# Tuning an antibody Fv against a bacterial reductase-activating protein

The target is the bacterial anaerobic ribonucleoside-triphosphate reductase-activating protein.

Target sequence: MNYGQIYHNDVANGPGCRTSLFVSGCTHHCKGCFNEMTWDFNYGEKYTAKTEESIIESLEPEYIAGLTILGGEPMELCNQEYIVKLIKRVKELYPKKTIWLYSGYTWEELTDTENKRCHGAHTMEILGMIDILVDGEFVLEKKDMRLKYRGSSNQRIIDVKKTVKENEITLSEYNA

Starting Fv, with heavy (HC) and light (LC) chains each numbered sequentially: VH: QVQLQESGPGLVKPSQTLSLTCSFSGFSLTNRSVAVGWIRQPSGKGLEWLAYIYYRNGKHYNPSLKSRLTISKDTSKNQVSLKITSVTAADTAVYFCARFTLRGFDYWGQGTLVTVSS VL: DIQMTQSTSSLSASVGDRVTITCRASQRISIMLAWYQQKPGKAVKLLIYYANELDSGVPSRFSGSGSGTDYTLTISSLQQEDFATYFCQQYLGLRATFGQGTKLEIK

Here is the predicted structure of the unmutated complex.
């Protein structure tokens, strides 16, 4: 897996101050995408054990609310193997910090066992460990600059733990 | 309120086909993240998963039994059916249907006993 | 295929005891583990999913832990209604397997 950027102290992609990881690789290719450079799976730098340690260390300060994973498409099958390992460590070391994940795939697509683009060996596991899924492709015609933590009105900020518990999509309070 | 209920023949002769029906209410198979499946328990033994089926007709079978199992659904009737061919005494068990979600098998029926005997 | 092993088939305990039931997977299954309670004459009940998440209505005396291959169900202060058979179950990927069960009996 490659990544474009890692930001420390990100305030734009989730509540509070967060570490954000912008992964490379995307097959959605949304019109007007904010991160077109990350469509290339080879863009940026290689994600290594040292990369992962740097992310883990950046989460130690008490003022860091958690980790946001976005960029290209974190839920591309080849990215999921690396994402699942990272979030396991974050949950183990920082159980009170939150994990936000952005995906152009919808909840319905991710949980569809017949969806060969995005449903793989790690998909249900990743969904079991994250707190928030921001789902849906960016749609330029629905762009709204007043939205918090999403770019277009079709995207949903899903409370994953409540959604699993209720077996029904439950939006986060942040979806306002 | 989610409920599942099994119905079956009670008694089946060896070499015949065992047919089971699960009728459920309080949810629909039109939710893509939900499946309905079958688990059996021989007397005094553990639980053995048999199969489950999703809305988009994704069918998943226990590999040790796959050649003998057929799972199907009727979404409009809220029913899921299981057939087991060429039964023997080893197929004598209580058969449960259950809903399968990201929480595992979150709701179960009470089970129906099927005895395979001459 | 992933085998689930509950090495203890029966366990005796008294009301008020702390009880731990163990389950081992033949390969890594991460958090993809559920615990079930079975009582005679009642439907099987989901207790815990994702290894440590309590299902709705499950008393807080139940807890799950573990990752990788080794998992535990703990009952912190055993109640009369907790005497039952407990099964672990993995659901990694698209296949499910159950442990053999552990019967919790009154001492």
């Amino acid at each position: 897996m490659n990544y474009g950027q890692i930001y420390h102290n990100d305030v734009a992609n989730g509540p509070g101050c967060r570490t954000s990881l912008f992964v490379s690789g995307c097959t959605h290719h949304c019109k007007g995408c904010f991160n077109e450079m990350t469509w290339d799976f080879n863009y940026g730098e290689k994600y290594t054990a040292k990369t992962e340690e740097s992310i883990i260390e950046s989460l130690e300060p008490e003022y860091i609310a958690g980790l946001t994973i976005l960029g290209g498409e974190p839920m591309e099958l080849c990215n999921q193997e690396y994402i699942v390992k990272l979030i396991k460590r974050v949950k183990e070391l920082y159980p009170k910090k939150t994990i936000w994940l952005y995906s152009g795939y919808t909840w319905e697509e991710l949980t569809d066992t017949e969806n060969k683009r995005c449903h793989g060996a790690h998909t249900m596991e990743i969904l079991g460990m994250i707190d928030i899924l921001v789902d849906g492709e960016f749609v330029l015609e629905k762009k709204d600059m007043r939205l918090k933590y999403r770019g277009s009105s079709n995207q949903r900020i899903i409370d994953v733990k409540k959604t699993v518990k209720e077996n029904e999509i439950t939006l986060s309070e942040y979806n306002a | 309120q989610v409920q599942l209920q099994e119905s079956g023949p009670g008694l089946v002769k060896p070499s015949q086909t065992l047919s089971l029906t699960c009728s459920f209410s309080g949810f629909s198979l039109t939710n893509r993240s939900v499946a309905v499946g079958w688990i059996r328990q021989p007397s005094g033994k553990g639980l053995e998963w048999l199969a489950y089926i999703y809305y988009r007709n994704g069918k998943h079978y226990n590999p040790s039994l796959k050649s003998r199992l057929t799972i199907s659904k009727d979404t409009s009737k809220n029913q899921v059916s299981l057939k087991i061919t060429s039964v023997t005494a080893a197929d004598t068990a209580v058969y449960f249907c259950a809903r399968f979600t990201l929480r595992g098998f979150d709701y179960w029926g009470q089970g129906t006993l099927v005895t395979v005997s001459s | 295929d992933i085998q689930m092993t509950q090495s203890t088939s029966s366990l005796s305990a008294s009301v008020g005891d702390r009880v731990t039931i163990t389950c081992r997977a033949s390969q890594r299954i991460s958090i993809m583990l559920a615990w079930y309670q079975q009582k005679p004459g009642k439907a099987v009940k989901l207790l815990i999913y994702y290894a440590n998440e309590l299902d709705s209505g499950v008393p807080s005396r139940f807890s799950g832990s573990g990752s990788g291959t080794d998992y535990t169900l703990t009952i912190s202060s055993l109640q009369q209604e907790d005497f039952a058979t407990y099964f672990c179950q993995q659901y990694l990927g698209l296949r499910a397997t159950f442990g053999q069960g552990t019967k919790l009996e009154i001492k």

All structures and effects described here come from computation, not from experiment.

## LC CDR2 and CDR3 beside the target helices

LC L54W/Y91I likely disfavors complex formation. In the starting design, LC Leu54 only grazes target Lys165, and LC Tyr91 only grazes target Met124. The variant cannot be placed reliably on the target, which such faint contacts do not explain. The starting design remains the running best.

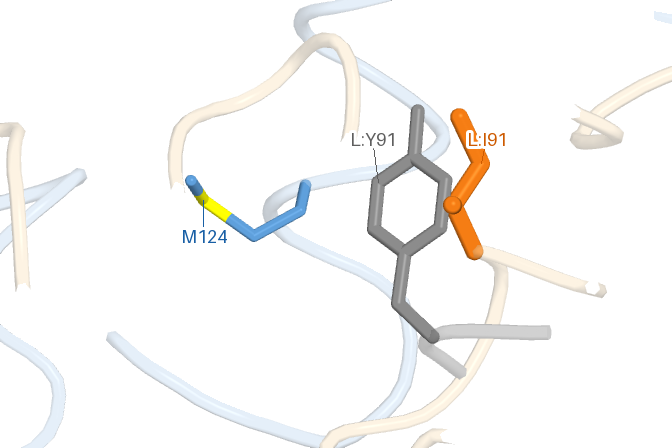
LC Y91I beside target Met124, with the old side chain gray, the new one orange and the target blue. Only one of the repeated predictions is pictured each time, with dashes for its possible hydrogen bonds; the discussion ignores those that don't recur across predictions.

## HC CDR2 and the acidic loop

The thing to know about HC G58K is that it is predicted to greatly strengthen the interaction with the target. HC Gly58 hardly reaches target Glu114, whereas lysine lies against it and hydrogen-bonds to the backbone of target Thr113. Meanwhile, HC Arg56 trades its salt bridge with target Asp112 for a backbone hydrogen bond to Glu114. A long, positive side chain plausibly suits this acidic loop, and the substitution is carried forward.

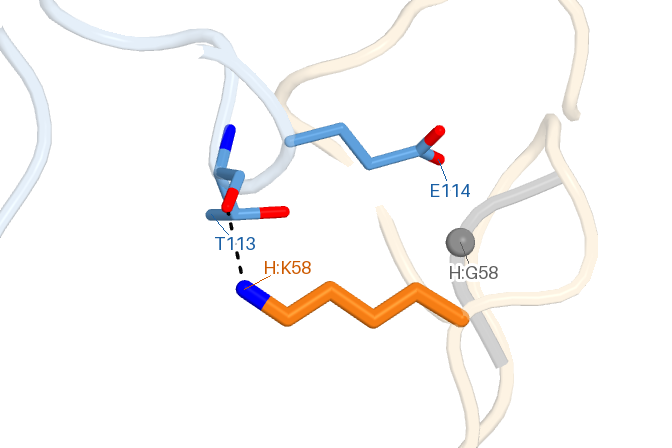
HC G58K with target Thr113 and Glu114.

Per the model, HC Y55R with LC L54F/S56A probably impairs recognition of the target. HC Arg55 forms a salt bridge with target Asp112, where tyrosine only skimmed Glu114. LC Phe54 stays as marginal as leucine, and LC Ala56 loses serine's faint contact with target Lys165 and Glu166. A new salt bridge evidently does not guarantee a gain, and none of the three is kept.

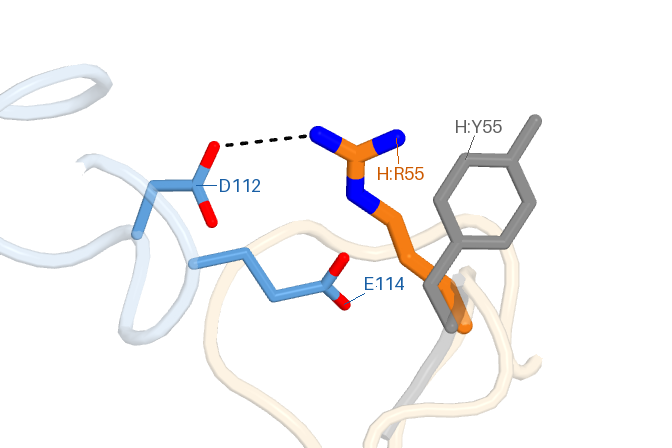
HC Y55R with target Asp112 and Glu114.

## The LC tyrosines near target Met124

LC Y91V likely disfavors complex formation, and strongly. In the running best, LC Tyr91 rests against target Met124; with valine, no dependable binding mode emerges. This step isolates the position, and suggests that a short, branched side chain cannot replace the ring, consistent with the earlier isoleucine variant.

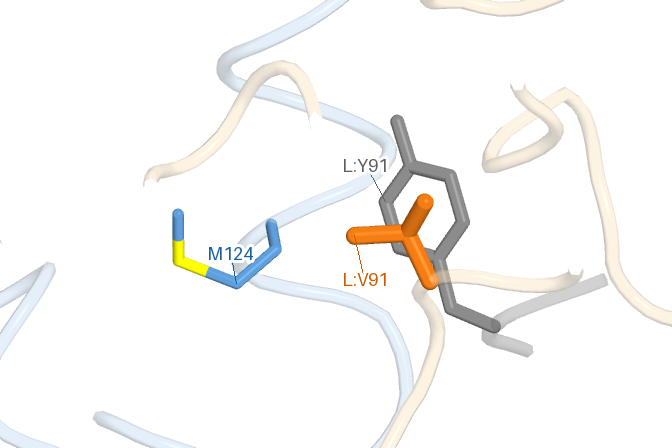
LC Y91V with target Met124.

The thing to know about LC Y50S is that it sharply weakens the predicted interaction. LC Tyr50 hydrogen-bonds to the backbone of target Met124 and covers Gly128. Serine keeps a hydroxyl but is presumably too short for either job, and the modelled complex becomes uncertain. Both tyrosines stay.

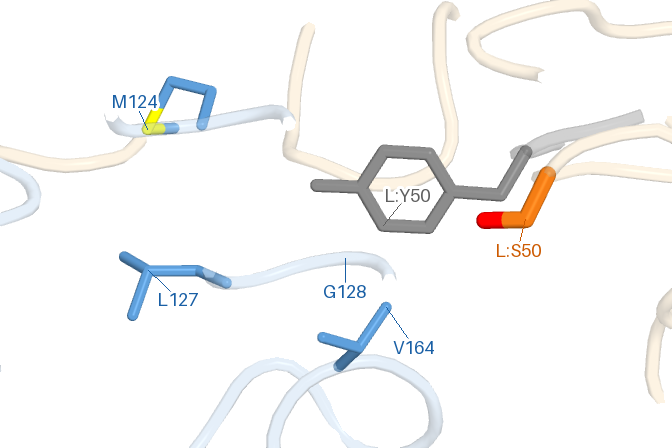
LC Y50S with target Met124, Leu127, Gly128 and Val164.

## HC CDR2 around target Thr113 and Glu114

Per the model, HC Y54N/Y55L with LC S56N probably impairs recognition severely. HC Tyr54 sits against target Thr113, while HC Tyr55 and LC Ser56 make only glancing contacts. The variant has no trustworthy placement. Losing the ring at HC 54 is a reasonable suspect, though this step cannot separate the three substitutions.

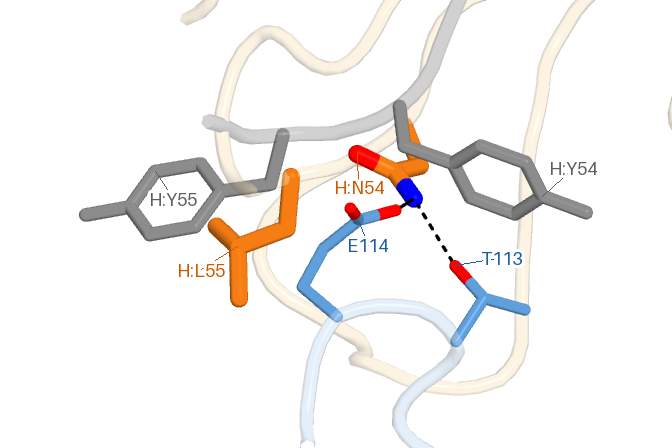
HC Y54N/Y55L with target Thr113 and Glu114.

HC Y54R with LC E53D likely disfavors complex formation by a wide margin, again leaving the binding mode unresolved. The ring on target Thr113 is removed, and LC Glu53, which forms a salt bridge with target Lys161, is shortened. Aspartate preserves charge but not reach, so either change could be responsible.

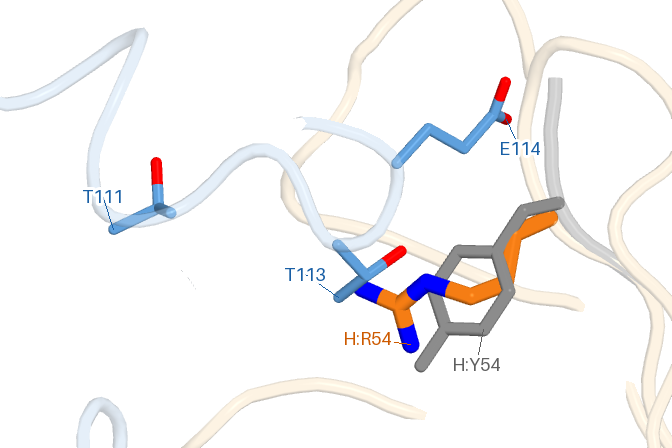
HC Y54R, laid onto the earlier design's pose, with target Thr111, Thr113 and Glu114.

The thing to know about HC R56D/K58G is that it is expected to weaken the interaction greatly. Both original residues lean on target Glu114 and hydrogen-bond to its loop. The variant, which cannot be positioned with confidence, removes two positive charges and adds a negative one, probably inviting repulsion from target Asp112 and Glu114. The running best still carries only HC G58K.

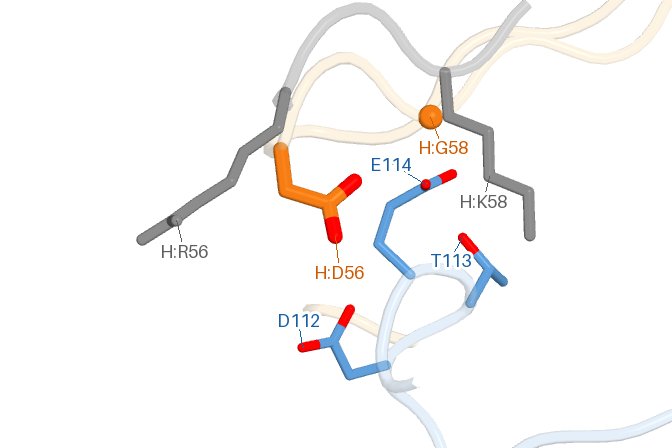
HC R56D/K58G with target Asp112, Thr113 and Glu114.

## The target helix from Glu125 to Met129

Per the model, HC N57D with LC L92K probably enhances recognition of the target. LC Leu92 merely brushes target Glu125, but lysine forms a salt bridge with it. HC Asp57 has no stable contact, where asparagine just reached target Glu114. The new charge pair is the likelier cause, although it is not tested alone. Both substitutions join the running best.

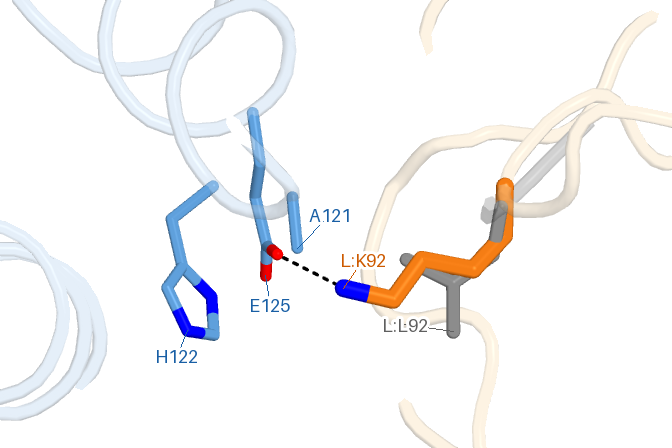
LC L92K with target Ala121, His122 and Glu125.

HC T101E with LC I31R likely disfavors complex formation heavily. LC Ile31 nestles against target Gly128 and Met129, and HC Thr101 lies at the fringe of target Met124 and Asn167. No convincing complex results, perhaps because both substitutions bring charge near nonpolar surface. Neither is kept.

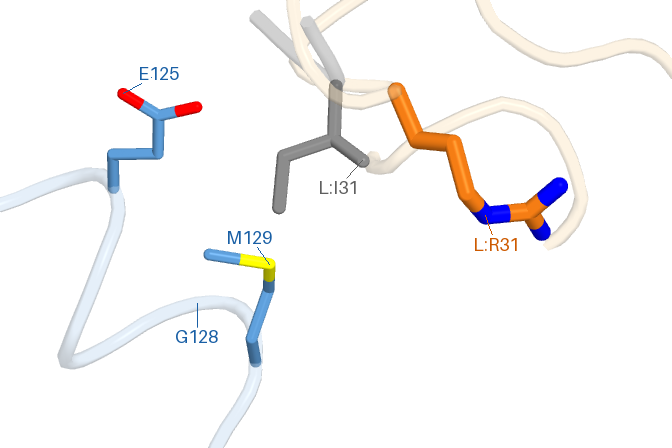
LC I31R with target Glu125, Gly128 and Met129.

## HC CDR1 and CDR2 along the acidic loop

The thing to know about HC Y54F/R56N/K58G is that it weakens the computed interaction. HC Phe54 still meets target Thr113 and HC Asn56 still meets target Glu114, but glycine gives up the hydrogen bond and packing of HC Lys58. New contacts, from HC Tyr55 to target Asp112 and from LC Leu94 to target Thr113, apparently do not compensate. The running best is unchanged.

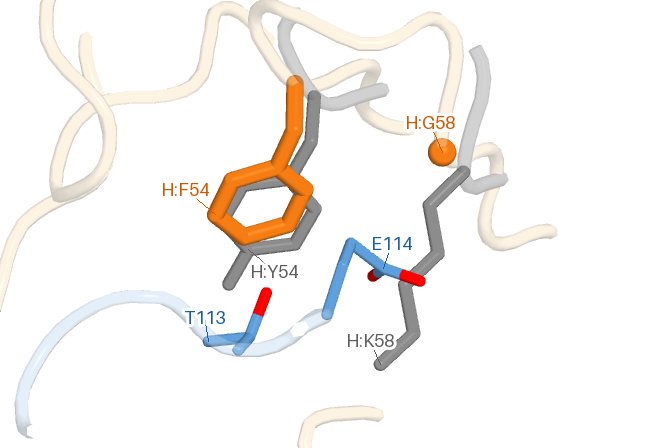
HC Y54F/K58G with target Thr113 and Glu114.

Per the model, HC R32G with LC L54Y/S56F probably enhances recognition. HC Arg32 surrenders its packing and salt bridge with target Asp112, but the glycine backbone hydrogen-bonds to Asp112 and Thr113, and HC Arg56 now forms salt bridges with target Asp112 and Glu114. Removing a side chain may let the loops approach more closely.

Two previously marginal positions also engage: LC Tyr54 makes a backbone hydrogen bond with target Lys165, and LC Phe56 lies across target Lys165 and Glu166. Credit cannot be divided, and all three substitutions are carried forward.

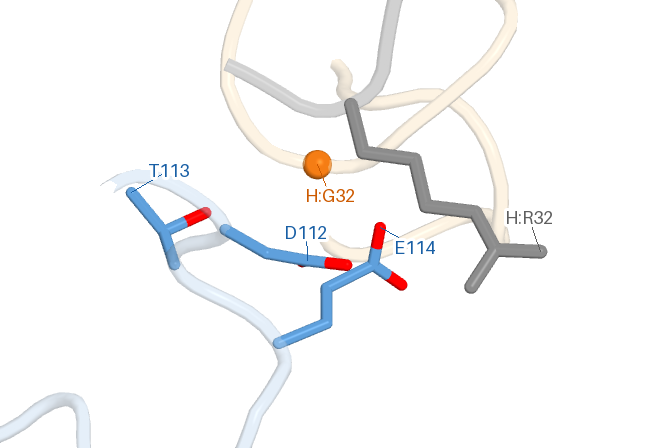
HC R32G with target Asp112, Thr113 and Glu114.

## The surface around target Val164

LC Y49A likely disfavors complex formation to a large degree. This framework tyrosine presses on target Val164 and Lys165, whereas alanine holds no lasting contact. The Fv shifts: HC Gly32 loses its hydrogen bonds, while HC Phe27 and Ser28 find target Asn167 and HC Asn31 finds target Thr111. The tyrosine seems to help orient the whole Fv, and it stays.

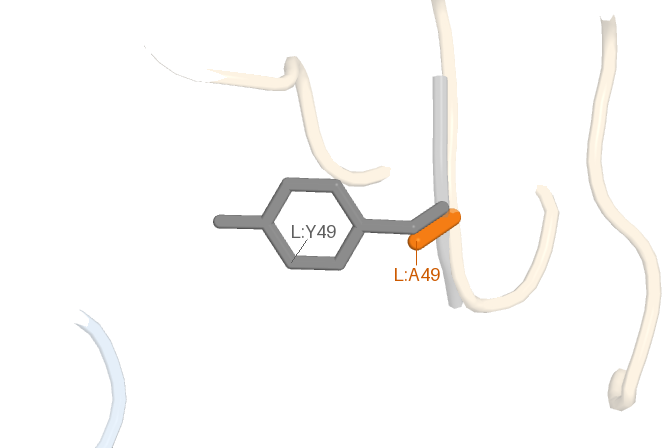
LC Y49A, with the earlier binder laid onto the variant's pose and no target residue close enough to draw.

The thing to know about HC L102F with LC Y49Q/K92R is that it greatly weakens the modelled interaction, leaving no reliable arrangement. HC Leu102 fits among target Trp107, Met124 and Val164, where phenylalanine may be too bulky. LC Gln49 lacks the ring that lay on target Val164, and LC Arg92 keeps the charge facing target Glu125 but changes its shape. Their separate effects are unknown, and none is kept.

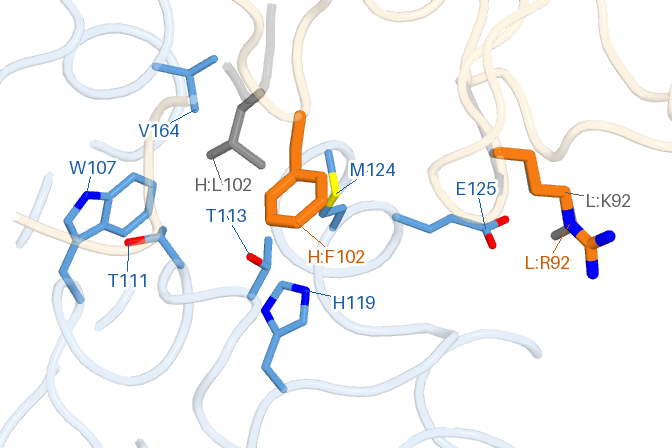
HC L102F and LC K92R, laid onto the earlier design's pose, with target residues including Trp107, Met124, Glu125 and Val164.

## The interface as a whole

The best design overall combines HC R32G/N57D/G58K with LC L54Y/S56F/L92K, and is predicted to bind far better than the starting Fv.

Its sequence: VH: QVQLQESGPGLVKPSQTLSLTCSFSGFSLTNGSVAVGWIRQPSGKGLEWLAYIYYRDKKHYNPSLKSRLTISKDTSKNQVSLKITSVTAADTAVYFCARFTLRGFDYWGQGTLVTVSS VL: DIQMTQSTSSLSASVGDRVTITCRASQRISIMLAWYQQKPGKAVKLLIYYANEYDFGVPSRFSGSGSGTDYTLTISSLQQEDFATYFCQQYKGLRATFGQGTKLEIK

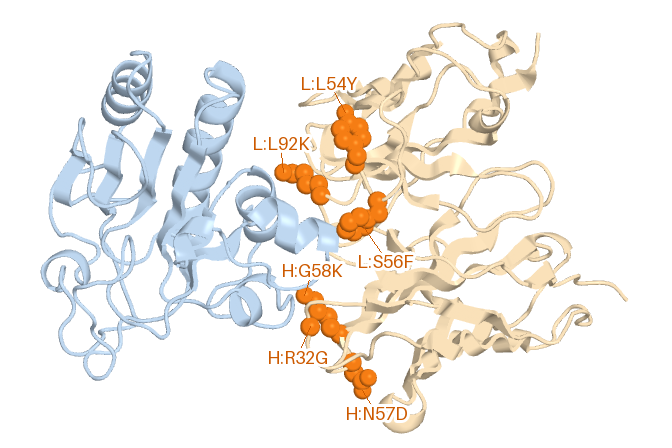
The whole complex, with the target pale blue, the Fv pale orange and side chains that differ from the start as orange spheres.

The predictions favor a nonpolar and aromatic center: leucine at HC 102 against target Trp107, Met124 and Val164, isoleucine at LC 31 against target Gly128 and Met129, and tyrosines at LC 49, 50 and 91. The tyrosines have the clearest support, since replacing each alone with a smaller residue is very costly.

Around that center, they favor complementary charge and backbone hydrogen bonds. The target's Asp112–Glu114 loop suits lysine at HC 58 and, judging from combined substitutions, arginine at HC 56, an aromatic ring at HC 54 and glycine at HC 32. Similarly indirect evidence supports LC Lys92 opposite target Glu125, LC Glu53 opposite target Lys161, and aromatic residues at LC 54 and 56 as the tyrosine and phenylalanine pair.

The predictions argue against trimming the central tyrosines and, less certainly, against an acid at HC 56, charge at LC 31 or HC 101, and extra bulk at HC 102.